Student: The target is a DUF3703 domain-containing protein from Gammaproteobacteria: MNNELKNAFNTEMILAKTSYKKADYTTAFYHLERVHILGQSYIIPHTYSHWWMCKIGFKTHNTKEIIGQFVRMAASIVFSRIWVPLGNTGGTNVSPFKPMPIPDDLKRFLN

The starting design is a 65-residue minibinder: SRITVALSLLLIAMAGNIDNDDDTDDEEIEVLDGAVAYASGEGTDEEARRALEIAQEMLRRSLAQ

The predicted pose of the binder on its target:
């Protein structure tokens, strides 16, 4: 992961954690979707995004999100080189195989 | 199986980490790295045991609160 991408990933992670501490789980999840997009090519960052999404599921009592994120985290670990479509946000409401439009402000990091 | 062990490590760490503050990020990453390595067959049993100790400590601290 190059320095520019790593900085963007960490910035979004900080924003997600800040919102999580305020119990603003909608905003936290939004930033975790961007974290997933930025880290999707790397095993540990990819798994970490699902880890935090699962945490939000527990805090919001969303059983579908909890189970969905645990399954996706397990799949990331089991299939270490699993191909994730570009721009996928990683939420349970999105097929893990669906490519999605990359937000314009993230495009320069995903070259 | 190694996959079962890896998933158990993550479940234990998640249970101990739901209300975490930022200060546990290194522990989270170490557990994740250990689980991934063990599931892939690249990690040793001792490395997995180390990850389990970290996950268990995270859980113990959560229950003490």
């Amino acid at each position: 992961m190059n320095n520019e991408l790593k900085n963007a990933f960490n910035t979004e992670m900080i924003l997600a954690k800040t919102s999580y501490k305020k119990a603003d789980y909608t905003t936290a999840f939004y930033h975790l979707e961007r974290v997933h997009i930025l880290g999707q090519s790397y095993i540990i960052p990819h798994t970490y995004s699902h880890w935090w999404m699962c945490k939000i599921g527990f805090k919001t009592h969303n059983t579908k999100e909890i189970i969905g994120q645990f399954v996706r985290m397990a799949a990331s670990i089991v299939f270490s080189r699993i191909w994730v479509p570009l721009g996928n946000t990683g939420g349970t409401n999105v097929s893990p195989f669906k490519p999605m439009p990359i937000p314009d402000d993230l495009k320069r990091f995903l070259n | 199986s190694r996959i079962t062990v890896a998933l158990s490590l993550l479940l234990i760490a998640m249970a101990g980490n739901i209300d975490n503050d930022d200060d546990t990020d290194d522990e989270e990453i170490e557990v994740l790295d250990g689980a991934v390595a063990y599931a892939s067959g690249e990690g040793t049993d001792e490395e997995a045991r180390r990850a389990l100790e970290i996950a268990q400590e995270m859980l113990r601290r959560s229950l003490a609160q």

Where do they meet?

Tutor: Two binder helices lie against a mostly helical site. The target offers nonpolar side chains, including Ile44, Trp51, Phe70 and Ile77, alongside Lys17, Tyr48 and Lys55, which can make polar bonds. All structures here, and all judgments of whether binding rises, falls or holds, are computed rather than measured.

Student: Would you expect N17A to loosen the binder's hold?

Tutor: No, it is predicted to tighten it greatly, and this mutant becomes the incumbent, the design that mutations build on. In the binder's first helix, Asn17 lies against target Trp51 and hydrogen-bonds to Lys55, whereas alanine only grazes both. A compact, helix-favoring residue may be worth more than that bond.

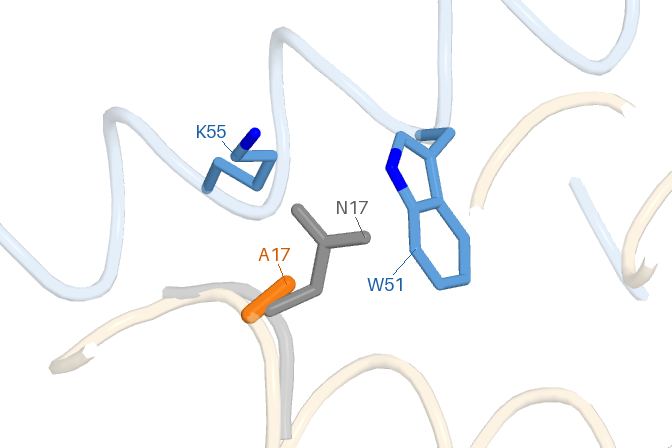
N17A beside target Trp51 and Lys55, with the old side chain gray, the new one orange and target residues blue. Throughout, dashed lines are the polar contacts of just the one model drawn; only those that persist from model to model count as bonds in the text.

Student: If A17G+D25E were the only difference from the incumbent, would binding remain the same?

Tutor: No, predicted binding drops sharply, leaving no reliable pose. Glycine may weaken the helix, and the longer glutamate may misplace the salt bridge to target Lys17, but their effects can't be separated.

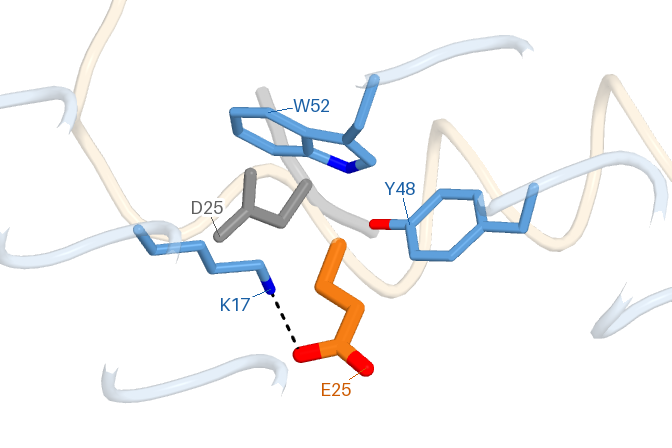
D25E with target Lys17, Tyr48 and Trp52.

Student: In what direction, if any, would L7S+L32Y move binding?

Tutor: Far downward in the prediction, with no clear placement. Binder Leu7 meets target Phe70 and Ala74, while binder Leu32 sits among target Ile44, Thr47, Tyr48 and Trp51. Serine sheds nonpolar surface, and tyrosine may be too bulky.

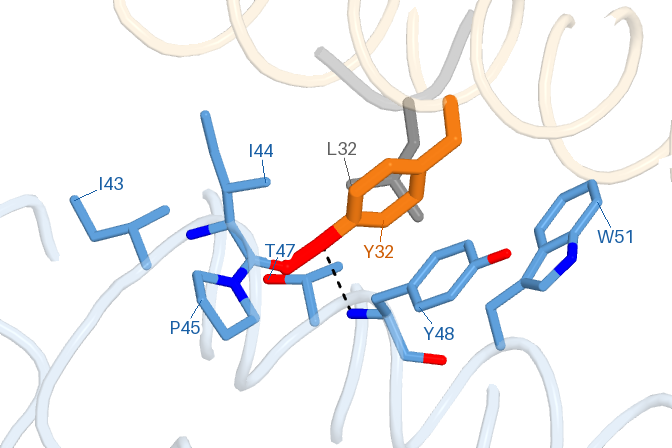
L32Y amid target Ile44, Thr47, Tyr48 and Trp51.

Student: Suppose someone swaps in D22M+E28F. Is that an upgrade?

Tutor: Yes, a predicted upgrade, and the new incumbent. In the second helix, Phe28 gives up glutamate's bonds to target Trp51 and Lys55 but still rests on Trp51, plausibly a good aromatic match. Binder Met22 brushes target Lys21, where aspartate has no lasting contact. Either mutation could contribute.

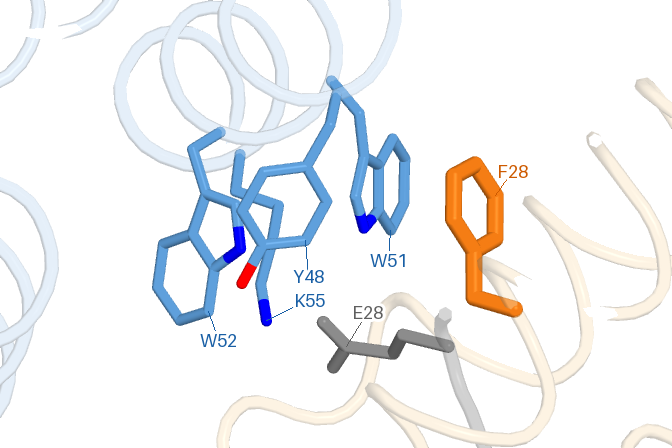
E28F with target Tyr48, Trp51, Trp52 and Lys55.

Student: Which direction does binding move with D25P?

Tutor: Steeply downward, as modelled, without a dependable pose. Binder Asp25 forms a salt bridge with target Lys17 and hydrogen bonds with Tyr48 and Trp52. Proline's side chain can do neither and may distort the helix.

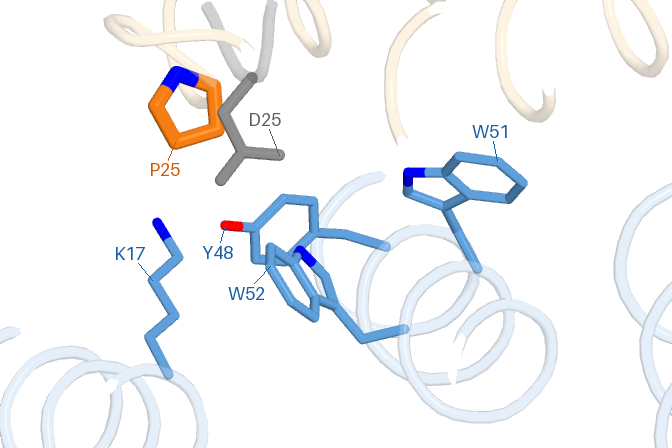
D25P overlaid on the incumbent's pose, near target Lys17, Tyr48 and Trp52.

Student: Does M22D+G34A make a better or a worse binder?

Tutor: Neither; predicted binding is comparable, so the incumbent stays. Binder Asp22 gains a salt bridge to target Lys21, binder Asp25 loses its hydrogen bond to target Trp52, and position 34 remains unengaged. This hints that Phe28 matters more than Met22 in the earlier pair, though G34A clouds the comparison.

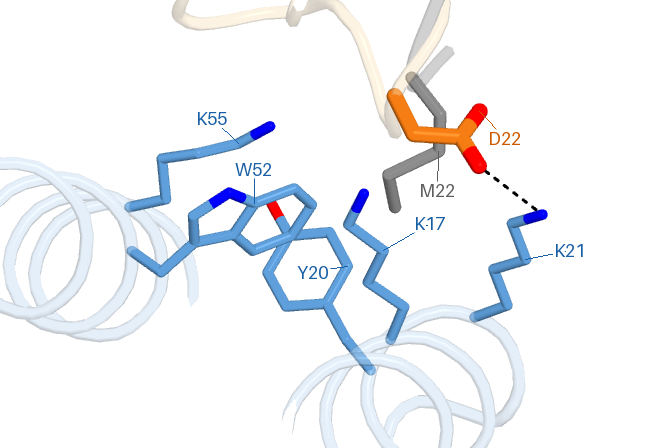
M22D with target Lys17, Lys21 and Trp52.

Student: Would you expect L7F to loosen the hold?

Tutor: Yes, the modelled hold loosens. Leucine reaches target Ala74 and Val78, while phenylalanine keeps only Ala74. Binder Ile3 and Leu10 also lose contacts, so the ring may displace the first helix.

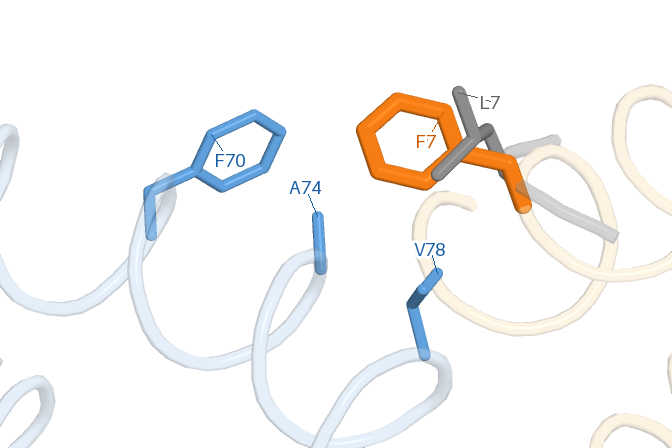
L7F with target Phe70, Ala74 and Val78.

Student: With A17L alone, would binding remain the same?

Tutor: No, it is expected to fall greatly, and no convincing complex emerges. The incumbent's Ala17 rests against target Trp51, apparently with little room for more.

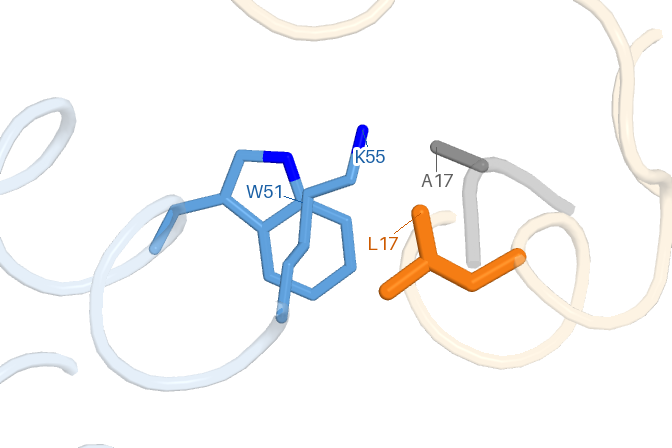
A17L overlaid on the incumbent's pose, near target Trp51 and Lys55.

Student: Where, if anywhere, would A39L move binding?

Tutor: Far downward, computationally, with the pose unresolved. Binder Ala39 sits against target Ile77. Leucine suits that chemistry but probably overfills the space.

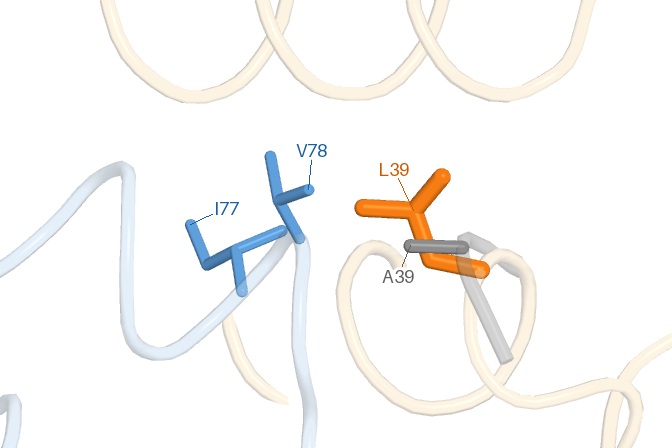
A39L overlaid on the incumbent's pose, near target Ile77 and Val78.

Student: Would swapping in A17P be an upgrade?

Tutor: No, a large predicted downgrade, with no trustworthy pose. Proline lacks a backbone amide hydrogen and likely disrupts the helix where alanine meets target Trp51.

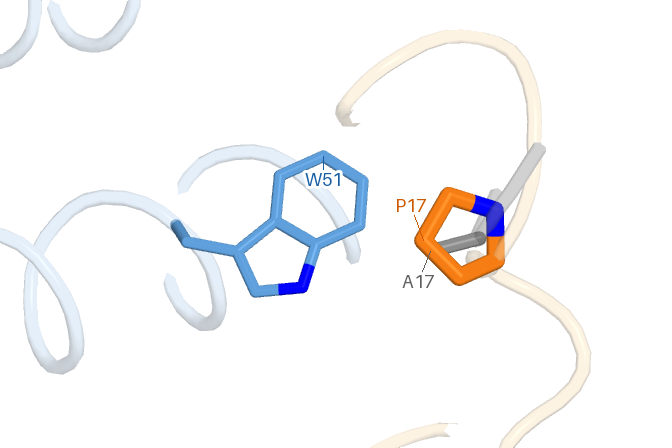
A17P overlaid on the incumbent's pose, near target Trp51.

Student: Which way does binding go with I18K+L32N?

Tutor: Sharply downward in the prediction, and the binder finds no definite position. Its Ile18 contacts target Trp51, Lys55 and Phe58, and its Leu32 contacts target Ile44, Thr47 and Ile77. Polar replacements probably suit these patches poorly, though either could be responsible.

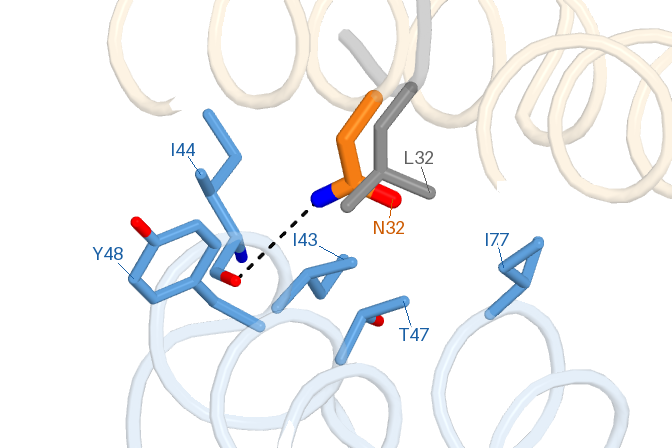
L32N amid target Ile44, Thr47 and Ile77.

Student: Is the binder better or worse with N20A?

Tutor: Much worse, as computed, with no settled pose. Asn20, in the binder's loop, only skims target Lys55, so contacts don't explain this. Asparagine may support the loop's shape.

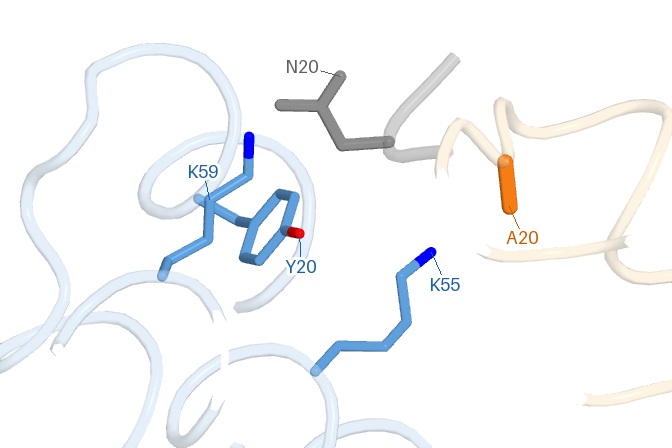
N20A overlaid on the incumbent's pose, near target Tyr20, Lys55 and Lys59.

Student: Would L10W loosen the hold?

Tutor: Yes, the predicted hold loosens greatly, and the pose becomes uncertain. Binder Leu10 nestles among target Phe70, Met73 and Ile77, where tryptophan is probably too large.

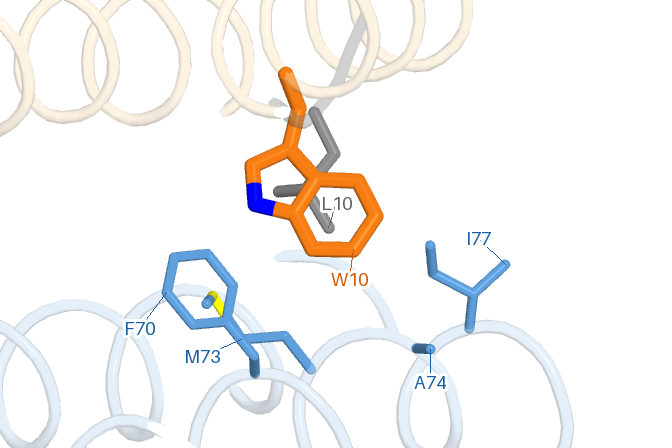
L10W with target Phe70, Met73, Ala74 and Ile77.

Student: If V36F+S40P were the only difference, would binding remain the same?

Tutor: Yes, it is predicted to stay about level, so neither mutation is kept. Binder Phe36 adds target Thr47 and Ser76 to valine's contacts, but binder Leu32 loses target Ile44 and Ile77, perhaps cancelling the gain. Proline, like serine, just brushes target Ser80.

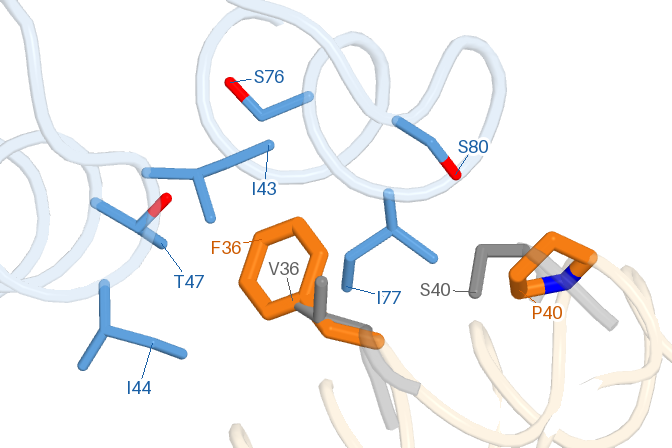
V36F+S40P with target Ile43, Ile44, Thr47, Ser76, Ile77 and Ser80.

Student: In what direction, if any, would L7I move binding?

Tutor: Far downward, as modelled, with no reliable placement. Isoleucine branches closer to the backbone than leucine and may fit poorly against target Ala74 and Val78. Together with L7F, this suggests that shape matters here.

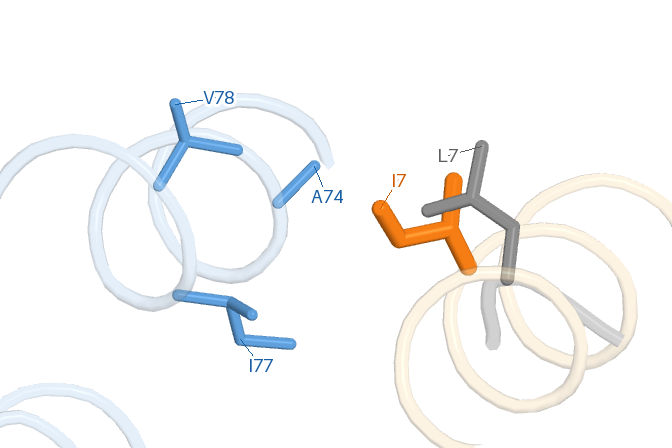
L7I with target Ala74, Ile77 and Val78.

Student: Suppose D33E goes in. Is that an upgrade?

Tutor: Yes, a predicted upgrade, and it becomes the incumbent. Aspartate scarcely reaches target Ile44, while glutamate lies against it, presumably through its extra methylene. Binder Asp21 also gains hydrogen bonds to target Tyr20 and Lys55.

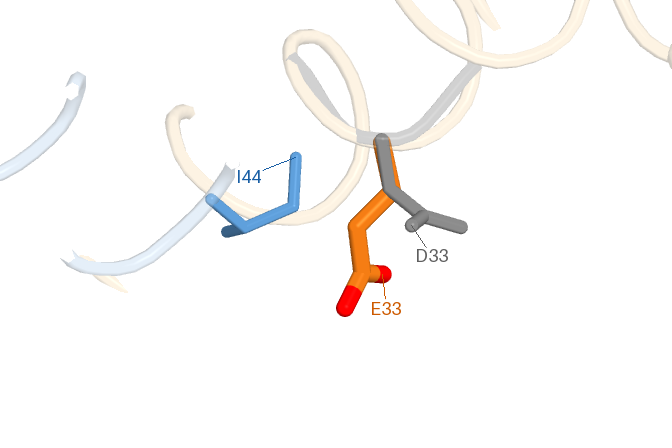
D33E beside target Ile44.

Student: Which direction does binding move with D25N+S40Y?

Tutor: Steeply downward in the prediction, with no credible pose. Asparagine removes the charge that pairs with target Lys17, and tyrosine adds bulk near target Ser80. Either could do the damage.

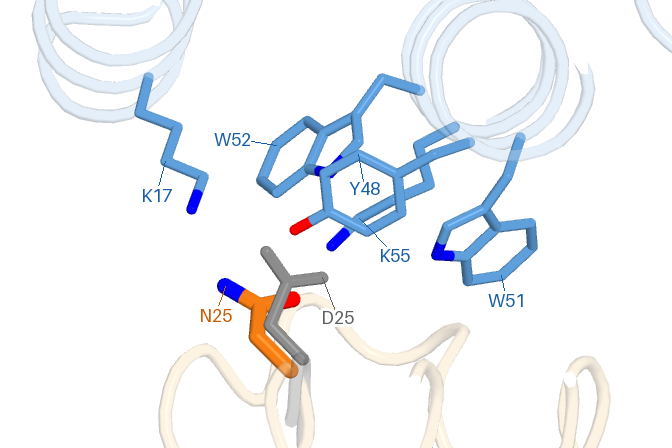
D25N with target Lys17, Tyr48 and Trp52.

Student: Does A6L+L32T give a better or a worse binder?

Tutor: A much worse one, as computed. Binder Leu6 gains contact with target Ile77 and Val78, and binder Thr32 keeps leucine's partners, but binder Leu7, Met14 and Ile18 each lose a partner as other contacts form. The first helix may shift, or threonine may fill its space poorly; the contacts don't decide.

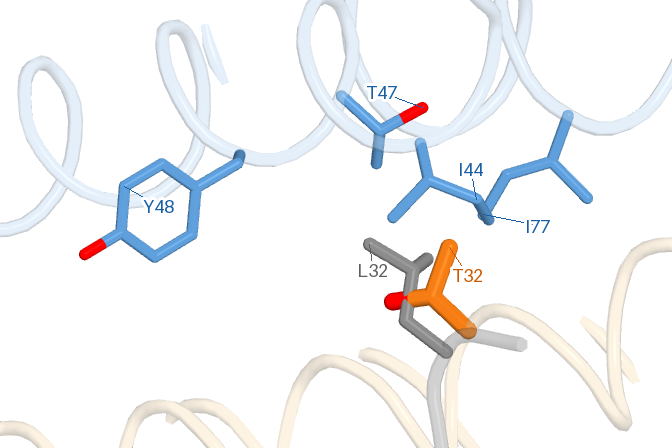
L32T amid target Ile44, Thr47, Tyr48 and Ile77.

Student: Would you expect E33F to loosen the hold?

Tutor: Yes, it is predicted to loosen greatly. Both side chains meet target Ile44, and binder Ile3 loses target Val78, which hardly explains so large a drop.

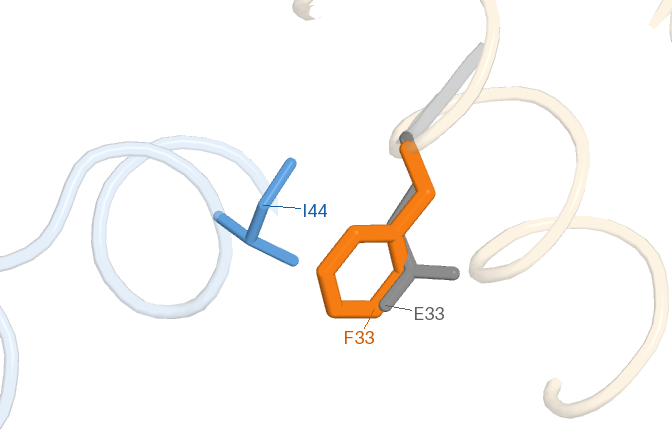
E33F beside target Ile44.

Student: Which design comes out best?

Tutor: The one carrying N17A+D22M+E28F+D33E, predicted to bind far better than the start, with a confidently modelled interface: SRITVALSLLLIAMAGAIDNDMDTDDEFIEVLEGAVAYASGEGTDEEARRALEIAQEMLRRSLAQ

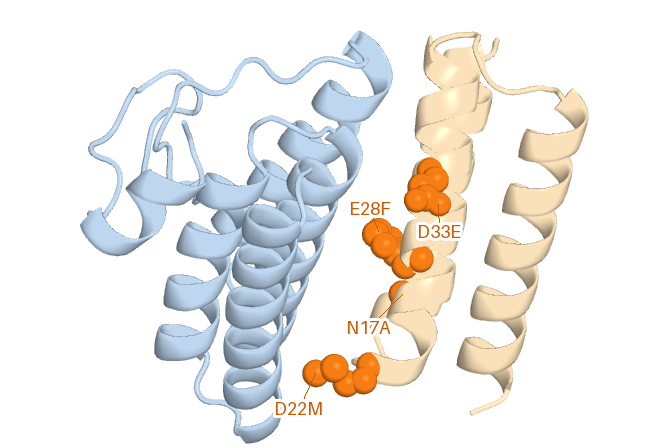
The final complex, with the target pale blue, the binder pale orange and side chains that differ from the start as orange spheres.

Student: What does this target want from a binder?

Tutor: The predictions favor closely fitted nonpolar side chains. Binder Leu7 and Leu10 cover the target's stretch from Met73 to Val78, binder Met14, Ile18 and Phe28 surround target Trp51, and binder Leu32 and Val36 lie by target Ile44. They also favor alanine at binder positions 17 and 39, Asn20 in the loop, glutamate at 33, and Asp25 facing target Lys17, Tyr48 and Trp52.

They disfavor proline at 17 or 25, extra bulk at 7, 10, 17, 33 or 39, and even isoleucine at 7. Polar replacements at 18 and 32 also look risky, though that evidence comes only from paired mutations.